# A nanobody against an S24/S26 peptidase domain, side chain by side chain

How can one small binder accommodate both hydrocarbon and positive charge? The site here offered strands bearing aliphatic residues and, nearby, arginine and lysine, whose long nonpolar stems end in charged tips. It belonged to a peptidase S24/S26A/S26B/S26C domain-containing protein from a Gammaproteobacteria bacterium. Every structure and binding effect described here was computed, not measured.

Target sequence: MSDTDIKAQIEAELAQGSCAASELIALQVIGDSMEPEFKHGAIVVIDQDAVIRDRVYVLVMIEGGLALRQLLIEDERYIIQPLNDAYMHERQEVPQSALKGVIVQQTPPKGRRKDRIIYTYES

Starting nanobody: QVQLVESGGGLVQPGGRLRLSCAASGFTSAIEYMQWYRQSPGTERELVAAIDIESGATDYGDSVKGRFTISRDNAKTTVYLEMNSLKPEDTATYYCSADVGPIQYWGRGTQVTVSS

Numbering runs sequentially along each chain, without an antibody scheme. In the starting model, the binder's CDR3 laid Pro102, Ile103 and Tyr105 against the target's strands, while Tyr33, Asp99 and Gln104 met target arginines. Each variant was built on the current lead, initially this design, and compared with it.

## 1. D52E/E54D/P102Y

D52E/E54D/P102Y left predicted binding essentially unchanged. Neither CDR2 position touched the target steadily, before or after. In CDR3, Pro102 had rested on target Ala26 and Ile43 and made a backbone hydrogen bond to target Gln105. Tyrosine kept only Ile43, while binder Gln104 gained packing against target Arg116. The starting design remained the lead.

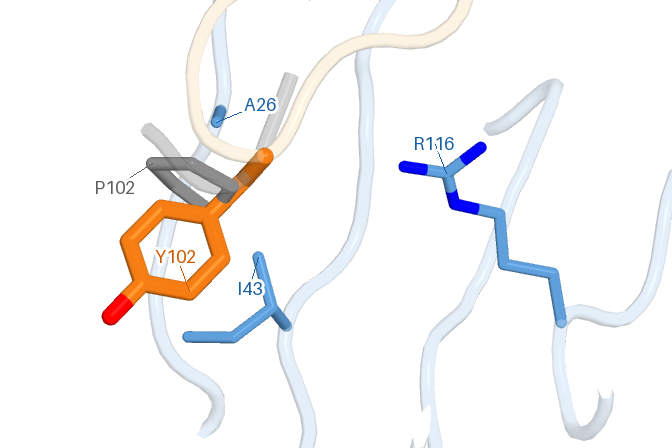
P102Y near target Ala26, Ile43 and Arg116, with the old side chain gray, the new one orange and target residues blue. Throughout, dashed lines are the polar contacts of just the one model drawn; a bond that most other predictions lack is treated as absent in the text.

## 2. P102A

With P102A, the model found binding about as likely as before. The pose shifted, and alanine gave up the packing on target Ala26 and Ile43 but kept the backbone bond to target Gln105. The proline ring therefore seemed dispensable, though removing it earned nothing.

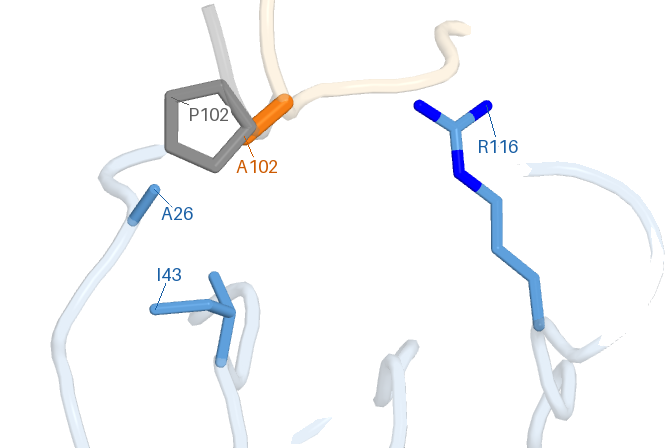
P102A beside target Ala26, Ile43 and Arg116.

## 3. Y33F/D99E/Y105F

Y33F/D99E/Y105F was predicted to weaken binding greatly. Binder Tyr33 had leaned on target Arg113, Asp99 had formed salt bridges with Arg113 and Arg116, and Tyr105 had covered Leu24. Removing the hydroxyls and lengthening the acid looked conservative, yet no reliable complex emerged, and the responsible substitution could not be singled out.

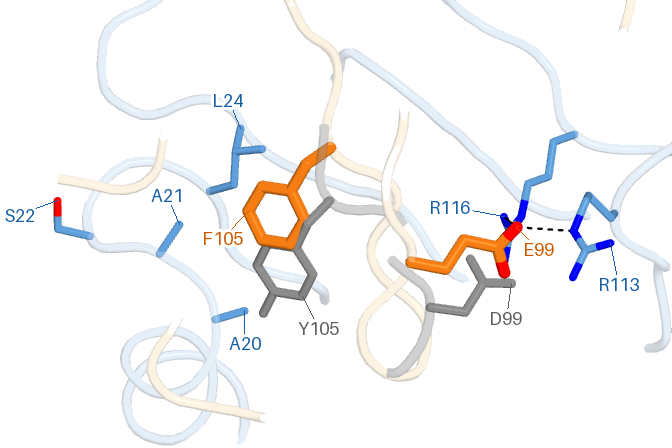
Y105F and D99E with target Leu24, Arg113 and Arg116.

## 4. D99K

D99K sharply reduced predicted binding, and the model could not place the binder with confidence. A carboxylate paired with target Arg113 and Arg116 had become an amine of the same charge as theirs, so repulsion probably replaced attraction.

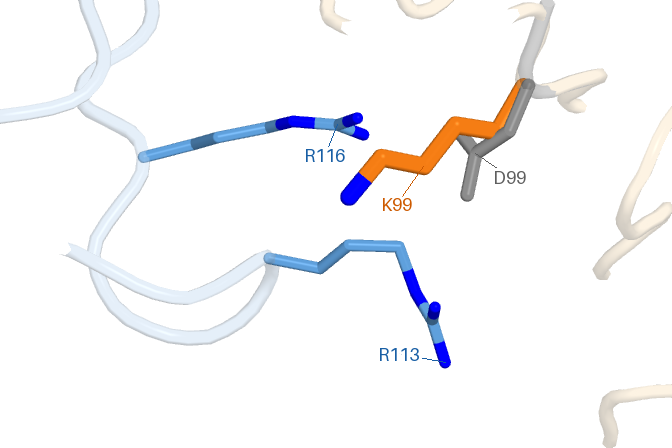
D99K, laid onto the earlier pose, beside target Arg113 and Arg116.

## 5. P102S

P102S performed about level with the current lead in silico and was not kept. Like alanine, serine held the backbone bond to target Gln105 without packing on Ala26 or Ile43. A main-chain bond needs no particular side chain, which may explain the tolerance.

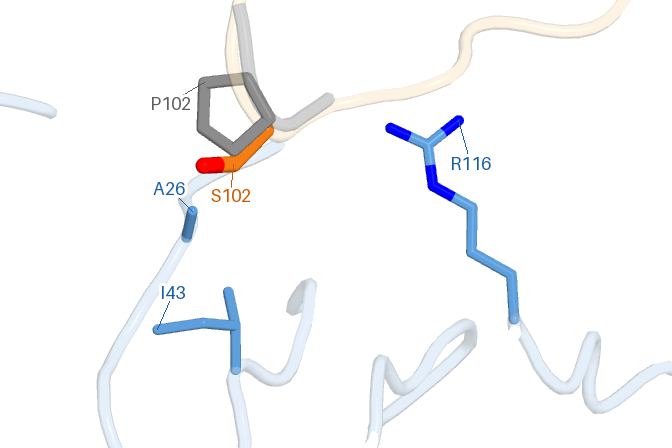
P102S near target Ala26, Ile43 and Arg116, with the old binder laid onto the new pose.

## 6. P102F

Predicted binding hardly moved with P102F either. In a shifted pose, phenylalanine touched target Ile43 but lost Ala26 and the backbone bond, while binder Gln104 settled against target Arg116. As with tyrosine, gains and losses may have cancelled, and proline stayed.

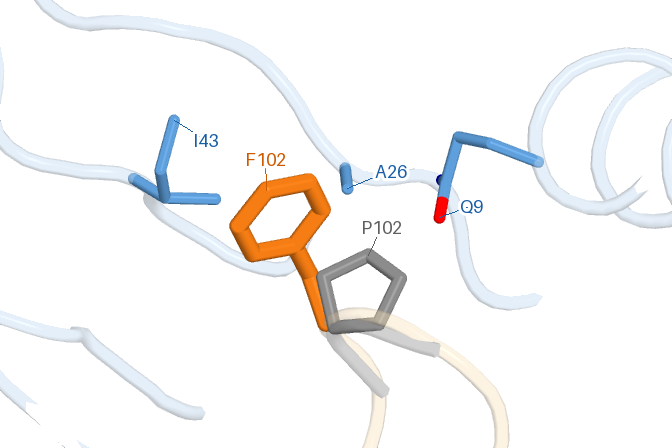
P102F near target Gln9, Ala26 and Ile43, with the old binder laid onto the new pose.

## 7. Y33W/Q104M/Y105Q

Y33W/Q104M/Y105Q outperformed the current lead by a wide margin in silico and replaced it. The pose shifted, with Trp33 in CDR1 stacking on target Arg113 as tyrosine had. Binder Met104 kept the backbone bond to target Gln105 and traded glutamine's hydrogen bond to Arg116 for packing against target Gln105, Arg116 and Ile118. The binder's new Gln105 only grazed target Leu24.

A broad indole suits an arginine's flat face, and a flexible methionine suits nonpolar stems. Either could have helped, but neither was tested alone.

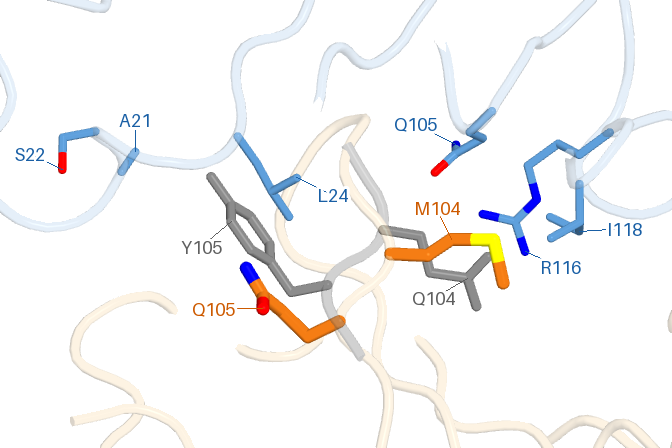
Q104M and Y105Q with target Leu24, Gln105, Arg116 and Ile118.

## 8. I103L

I103L made binding less likely, by the model. Binder Ile103 had nestled among target Leu24, Ile25, Ala26 and Val45, whereas leucine reached only Val45. Neighboring Met104 lost its backbone bond to target Gln105, although binder Leu47 gained contact with target Lys114. Since the two isomers are similarly hydrophobic, the position of the branch probably mattered.

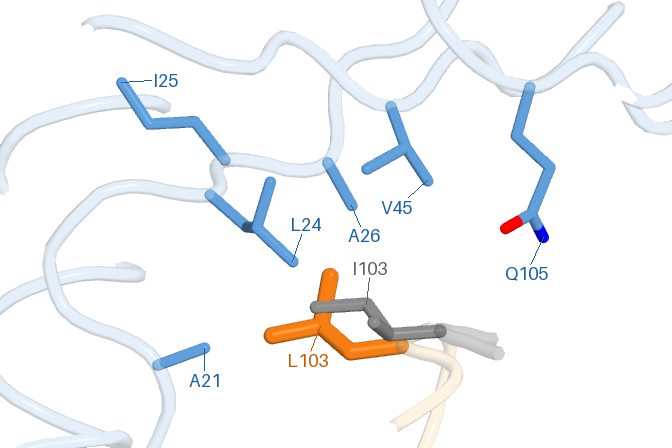
I103L among target Leu24, Ile25, Ala26, Val45 and Gln105.

## 9. D59Q/D99Q/I103M/M104Y

Predicted binding fell steeply with D59Q/D99Q/I103M/M104Y, and no dependable pose remained. In the current lead, Asp59 in CDR2 paired with target Lys114, and Asp99 with Arg113 and Arg116. This variant neutralized both acids while reshaping the two CDR3 side chains that lay on the strands, so the causes could not be separated.

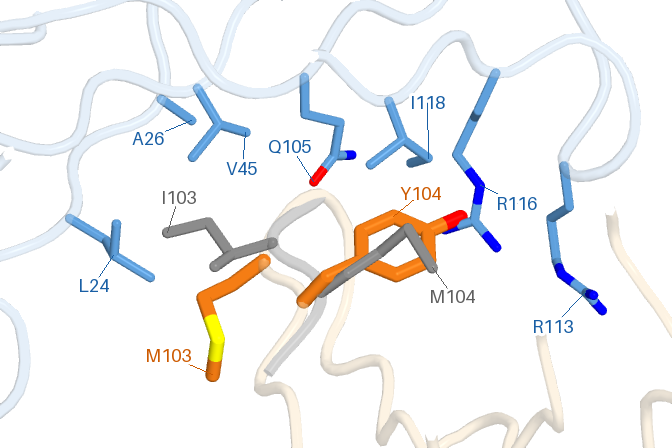
I103M and M104Y, laid onto the earlier pose, near target Leu24, Val45, Gln105 and Ile118.

## 10. D59L

D59L alone underperformed badly in silico, again without a trustworthy pose. Leucine is branched like aspartate but has no charge to offer target Lys114. That salt bridge therefore appeared important to holding the binder in place.

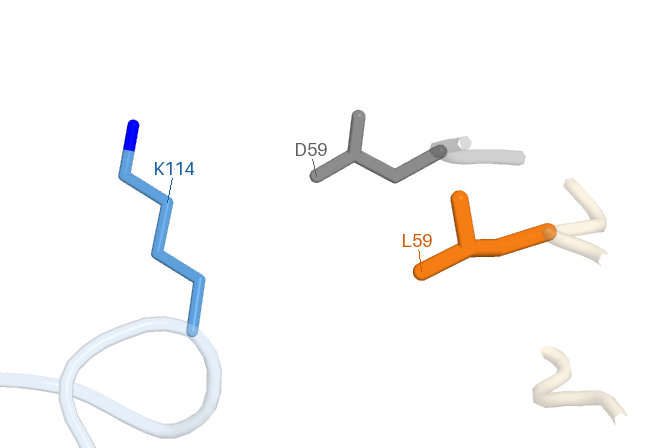
D59L beside target Lys114.

## 11. A50M

A50M was predicted to strengthen binding and became the current lead. Ala50 in CDR2 had scarcely reached target Arg113, whereas methionine lay against both Arg113 and Lys114. Binder Glu32 also gained a salt bridge to Arg113, and Leu47 packed on Lys114. The longer side chain plausibly filled space along the basic residues' stems while leaving their tips available to acids.

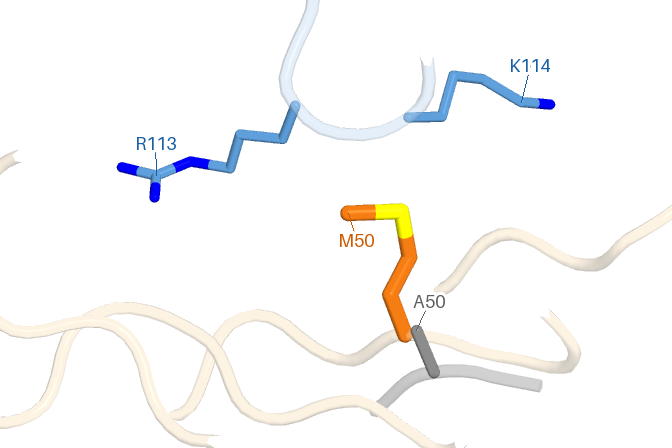
A50M beside target Arg113 and Lys114.

## 12. E32Y/D59L/D99G/I103V

By the model, E32Y/D59L/D99G/I103V was far less likely to bind, and its placement was uncertain. It removed the acids paired with target Arg113, Lys114 and Arg116, and shortened the residue resting on Leu24, Ile25 and Val45. D59L had been very costly alone, so the others' contributions remained unknown.

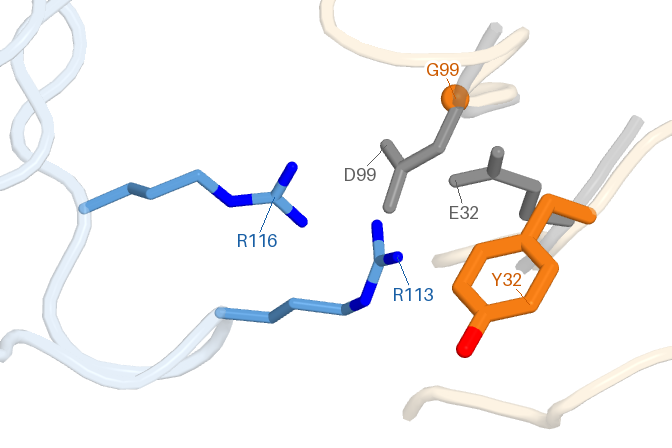
E32Y and D99G, laid onto the earlier pose, near target Arg113 and Arg116.

## 13. D99E

D99E greatly reduced predicted binding. Yet glutamate kept the salt bridges to target Arg113 and Arg116 and added packing on Arg113. Elsewhere, binder Tyr60 gained a backbone bond to target Lys114, while Met104 lost target Ile118. The extra methylene may have displaced CDR3, but the contacts did not explain so large a penalty.

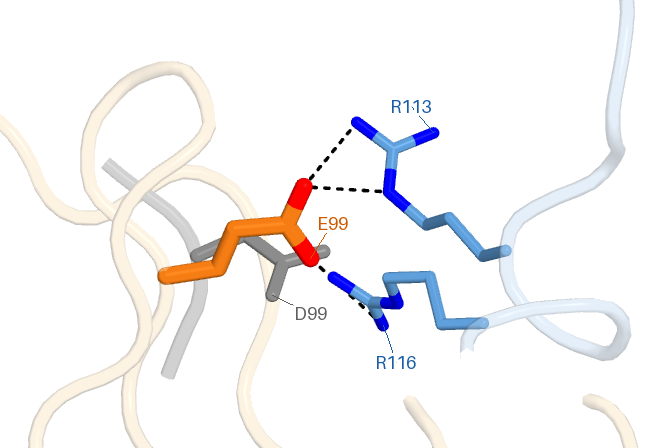
D99E with target Arg113 and Arg116.

## 14. A30S/A57S/P102W/Q105R

A30S/A57S/P102W/Q105R improved predicted binding, and all four substitutions were carried forward. Positions 30 and 57 made no lasting contact in either form, and binder Arg105 merely brushed target Ser18 and Leu24. Pro102 had by now packed only on target Ala26, but tryptophan spanned Ala26, Ile43 and Thr107 and kept the backbone bond to target Gln105. Binder Asp99 also gained packing on target Arg113.

The indole's wider coverage was the likeliest explanation, although no variant isolated it.

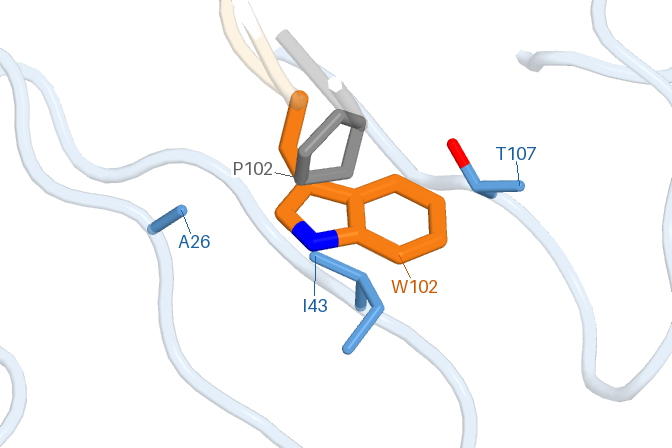
P102W with target Ala26, Ile43 and Thr107.

## 15. I103L

In the new lead, I103L was predicted to weaken binding severely. Leucine retained target Leu24 and Val45 but lost Ile25. Both binder neighbors suffered: Trp102 left target Thr107, and Met104 again lost its backbone bond to target Gln105. New hydrogen bonds from binder Glu44 to target Thr120 did not compensate. Isoleucine apparently helped seat the surrounding loop.

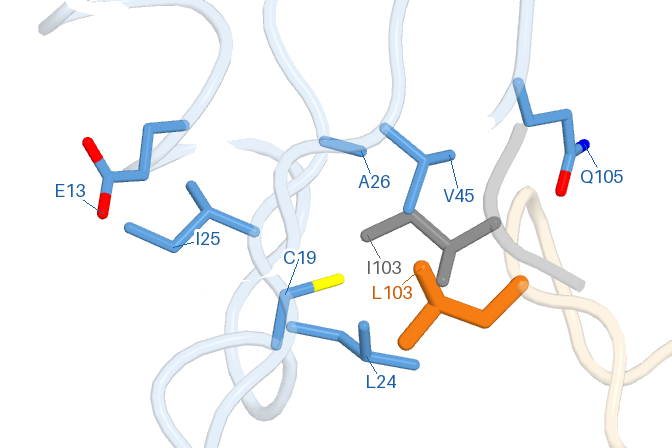
I103L among target Leu24, Ile25, Ala26, Val45 and Gln105.

## 16. E32K/V100I/I103L

E32K/V100I/I103L fell far short of the current lead in silico. Lys32 barely reached target Arg113, where glutamate had made a salt bridge, and position 100 still had no steady partner. Leu103 held only target Val45, Trp102 lost Ile43, and the Met104 backbone bond broke again, while binder Glu44 picked up target Tyr119 and Thr120. Because I103L was so damaging alone, the cost of the charge reversal was unclear.

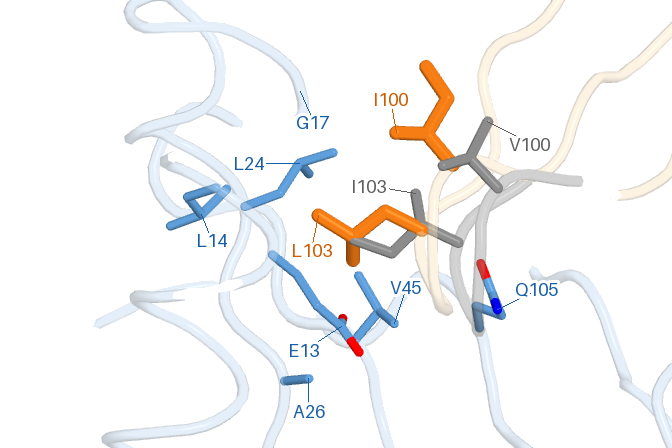
I103L and V100I near target Leu24, Ala26, Val45 and Gln105.

## 17. S29F/W33E/W102Y/R105Y

Binding became much less likely, by the model, with S29F/W33E/W102Y/R105Y. Phe29 lost serine's faint contact with target Gln16, and Glu33, despite its complementary charge, failed to engage Arg113 as tryptophan had. Tyr102 kept only target Ile43, though Tyr105 packed on Leu24. The pose shifted, and binder framework residues Gln39, Arg45 and Leu47 let go of target Thr120 and Lys114. Losing both indoles was a plausible cause, but an unproven one.

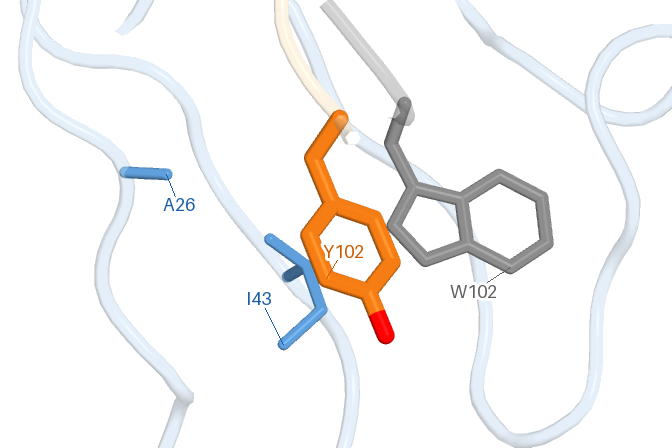
W102Y near target Ala26 and Ile43, with the old binder laid onto the new pose.

## 18. I103Q

I103Q caused a large drop in predicted binding. Instead of packing on target Leu24, Ile25 and Val45, glutamine skimmed Ser22, Glu23 and Leu24. In the shifted pose, binder Tyr60 gained a backbone bond to target Lys114, but Gln39 lost Thr120, Trp102 lost Thr107, and Asp99 stopped packing on Arg113. A polar amide was presumably a poor match for this hydrocarbon patch.

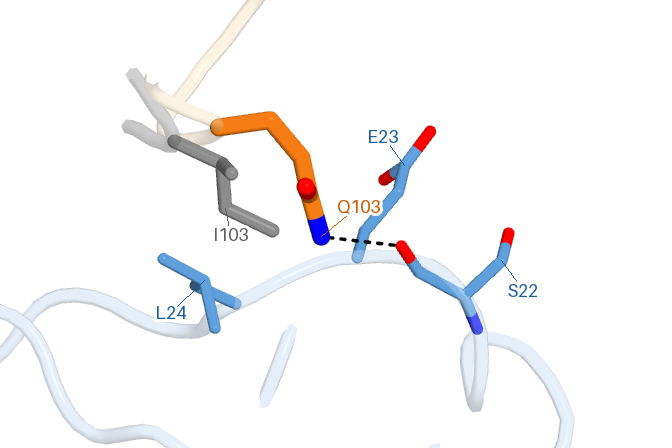
I103Q near target Ser22, Glu23 and Leu24, with the old binder laid onto the new pose.

## 19. G101A

G101A underperformed the current lead in silico. Glycine had lightly touched target Arg113, whereas alanine met Gln9, and binder Ser29 gained a hydrogen bond to target Glu13. More tellingly, Trp102 moved from target Ala26 and Ile43 to Arg112 and Arg113. Glycine's backbone freedom may have been what let the neighboring indole lie on the strands.

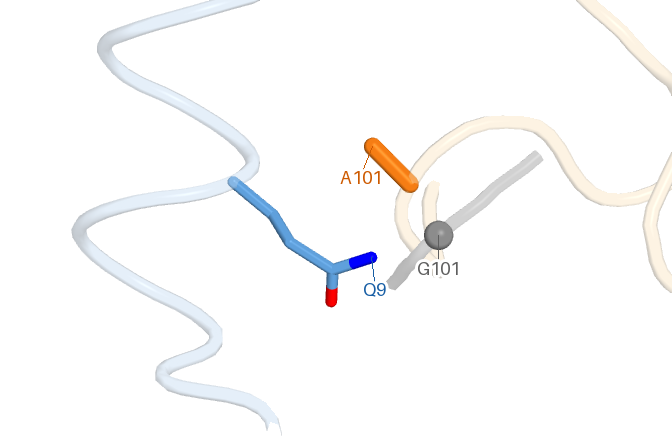
G101A beside target Gln9.

## What the predictions favored at this site

The best design was variant 14, which also carried the substitutions of variants 7 and 11. It was predicted to bind far better than the start, with a confidently modelled interface.

Final nanobody: QVQLVESGGGLVQPGGRLRLSCAASGFTSSIEWMQWYRQSPGTERELVAMIDIESGSTDYGDSVKGRFTISRDNAKTTVYLEMNSLKPEDTATYYCSADVGWIMRWGRGTQVTVSS

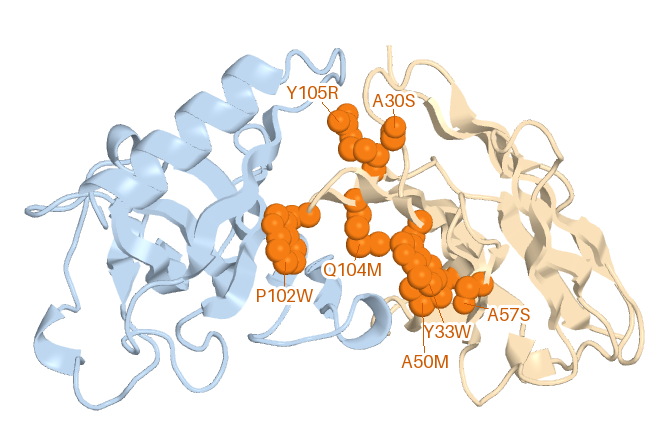
The final complex, with the target pale blue, the binder pale orange and side chains that differ from the start as orange spheres.

On the target's strands, the predictions favored a closely fitted, nonpolar CDR3. Binder Ile103 covered Leu24, Ile25 and Val45, flanked by Trp102 on Ala26, Ile43 and Thr107 and by Met104 reaching Arg116 and Ile118. Both flanking residues made backbone bonds to target Gln105, with Gly101 apparently positioning the loop. Position 102 had been tolerant early on, and both flanking choices arrived alongside other substitutions.

Around the target's basic residues, the predictions favored acids for the tips and packing for the stems. Binder Asp99 paired with Arg113 and Arg116, Asp59 with Lys114, and Glu32 with Arg113, while Trp33, Leu47 and Met50 supplied nonpolar surface. The framework added Gln39 and Arg45 at target Thr120, and Trp106 on Ile118.

The changes to avoid, by the model, were removing the charge at binder position 59, reversing or lengthening the acid at 99, putting leucine or glutamine at 103, and adding even a methyl group at 101. At this site, matching charge or hydrophobicity was not enough without matching length and shape.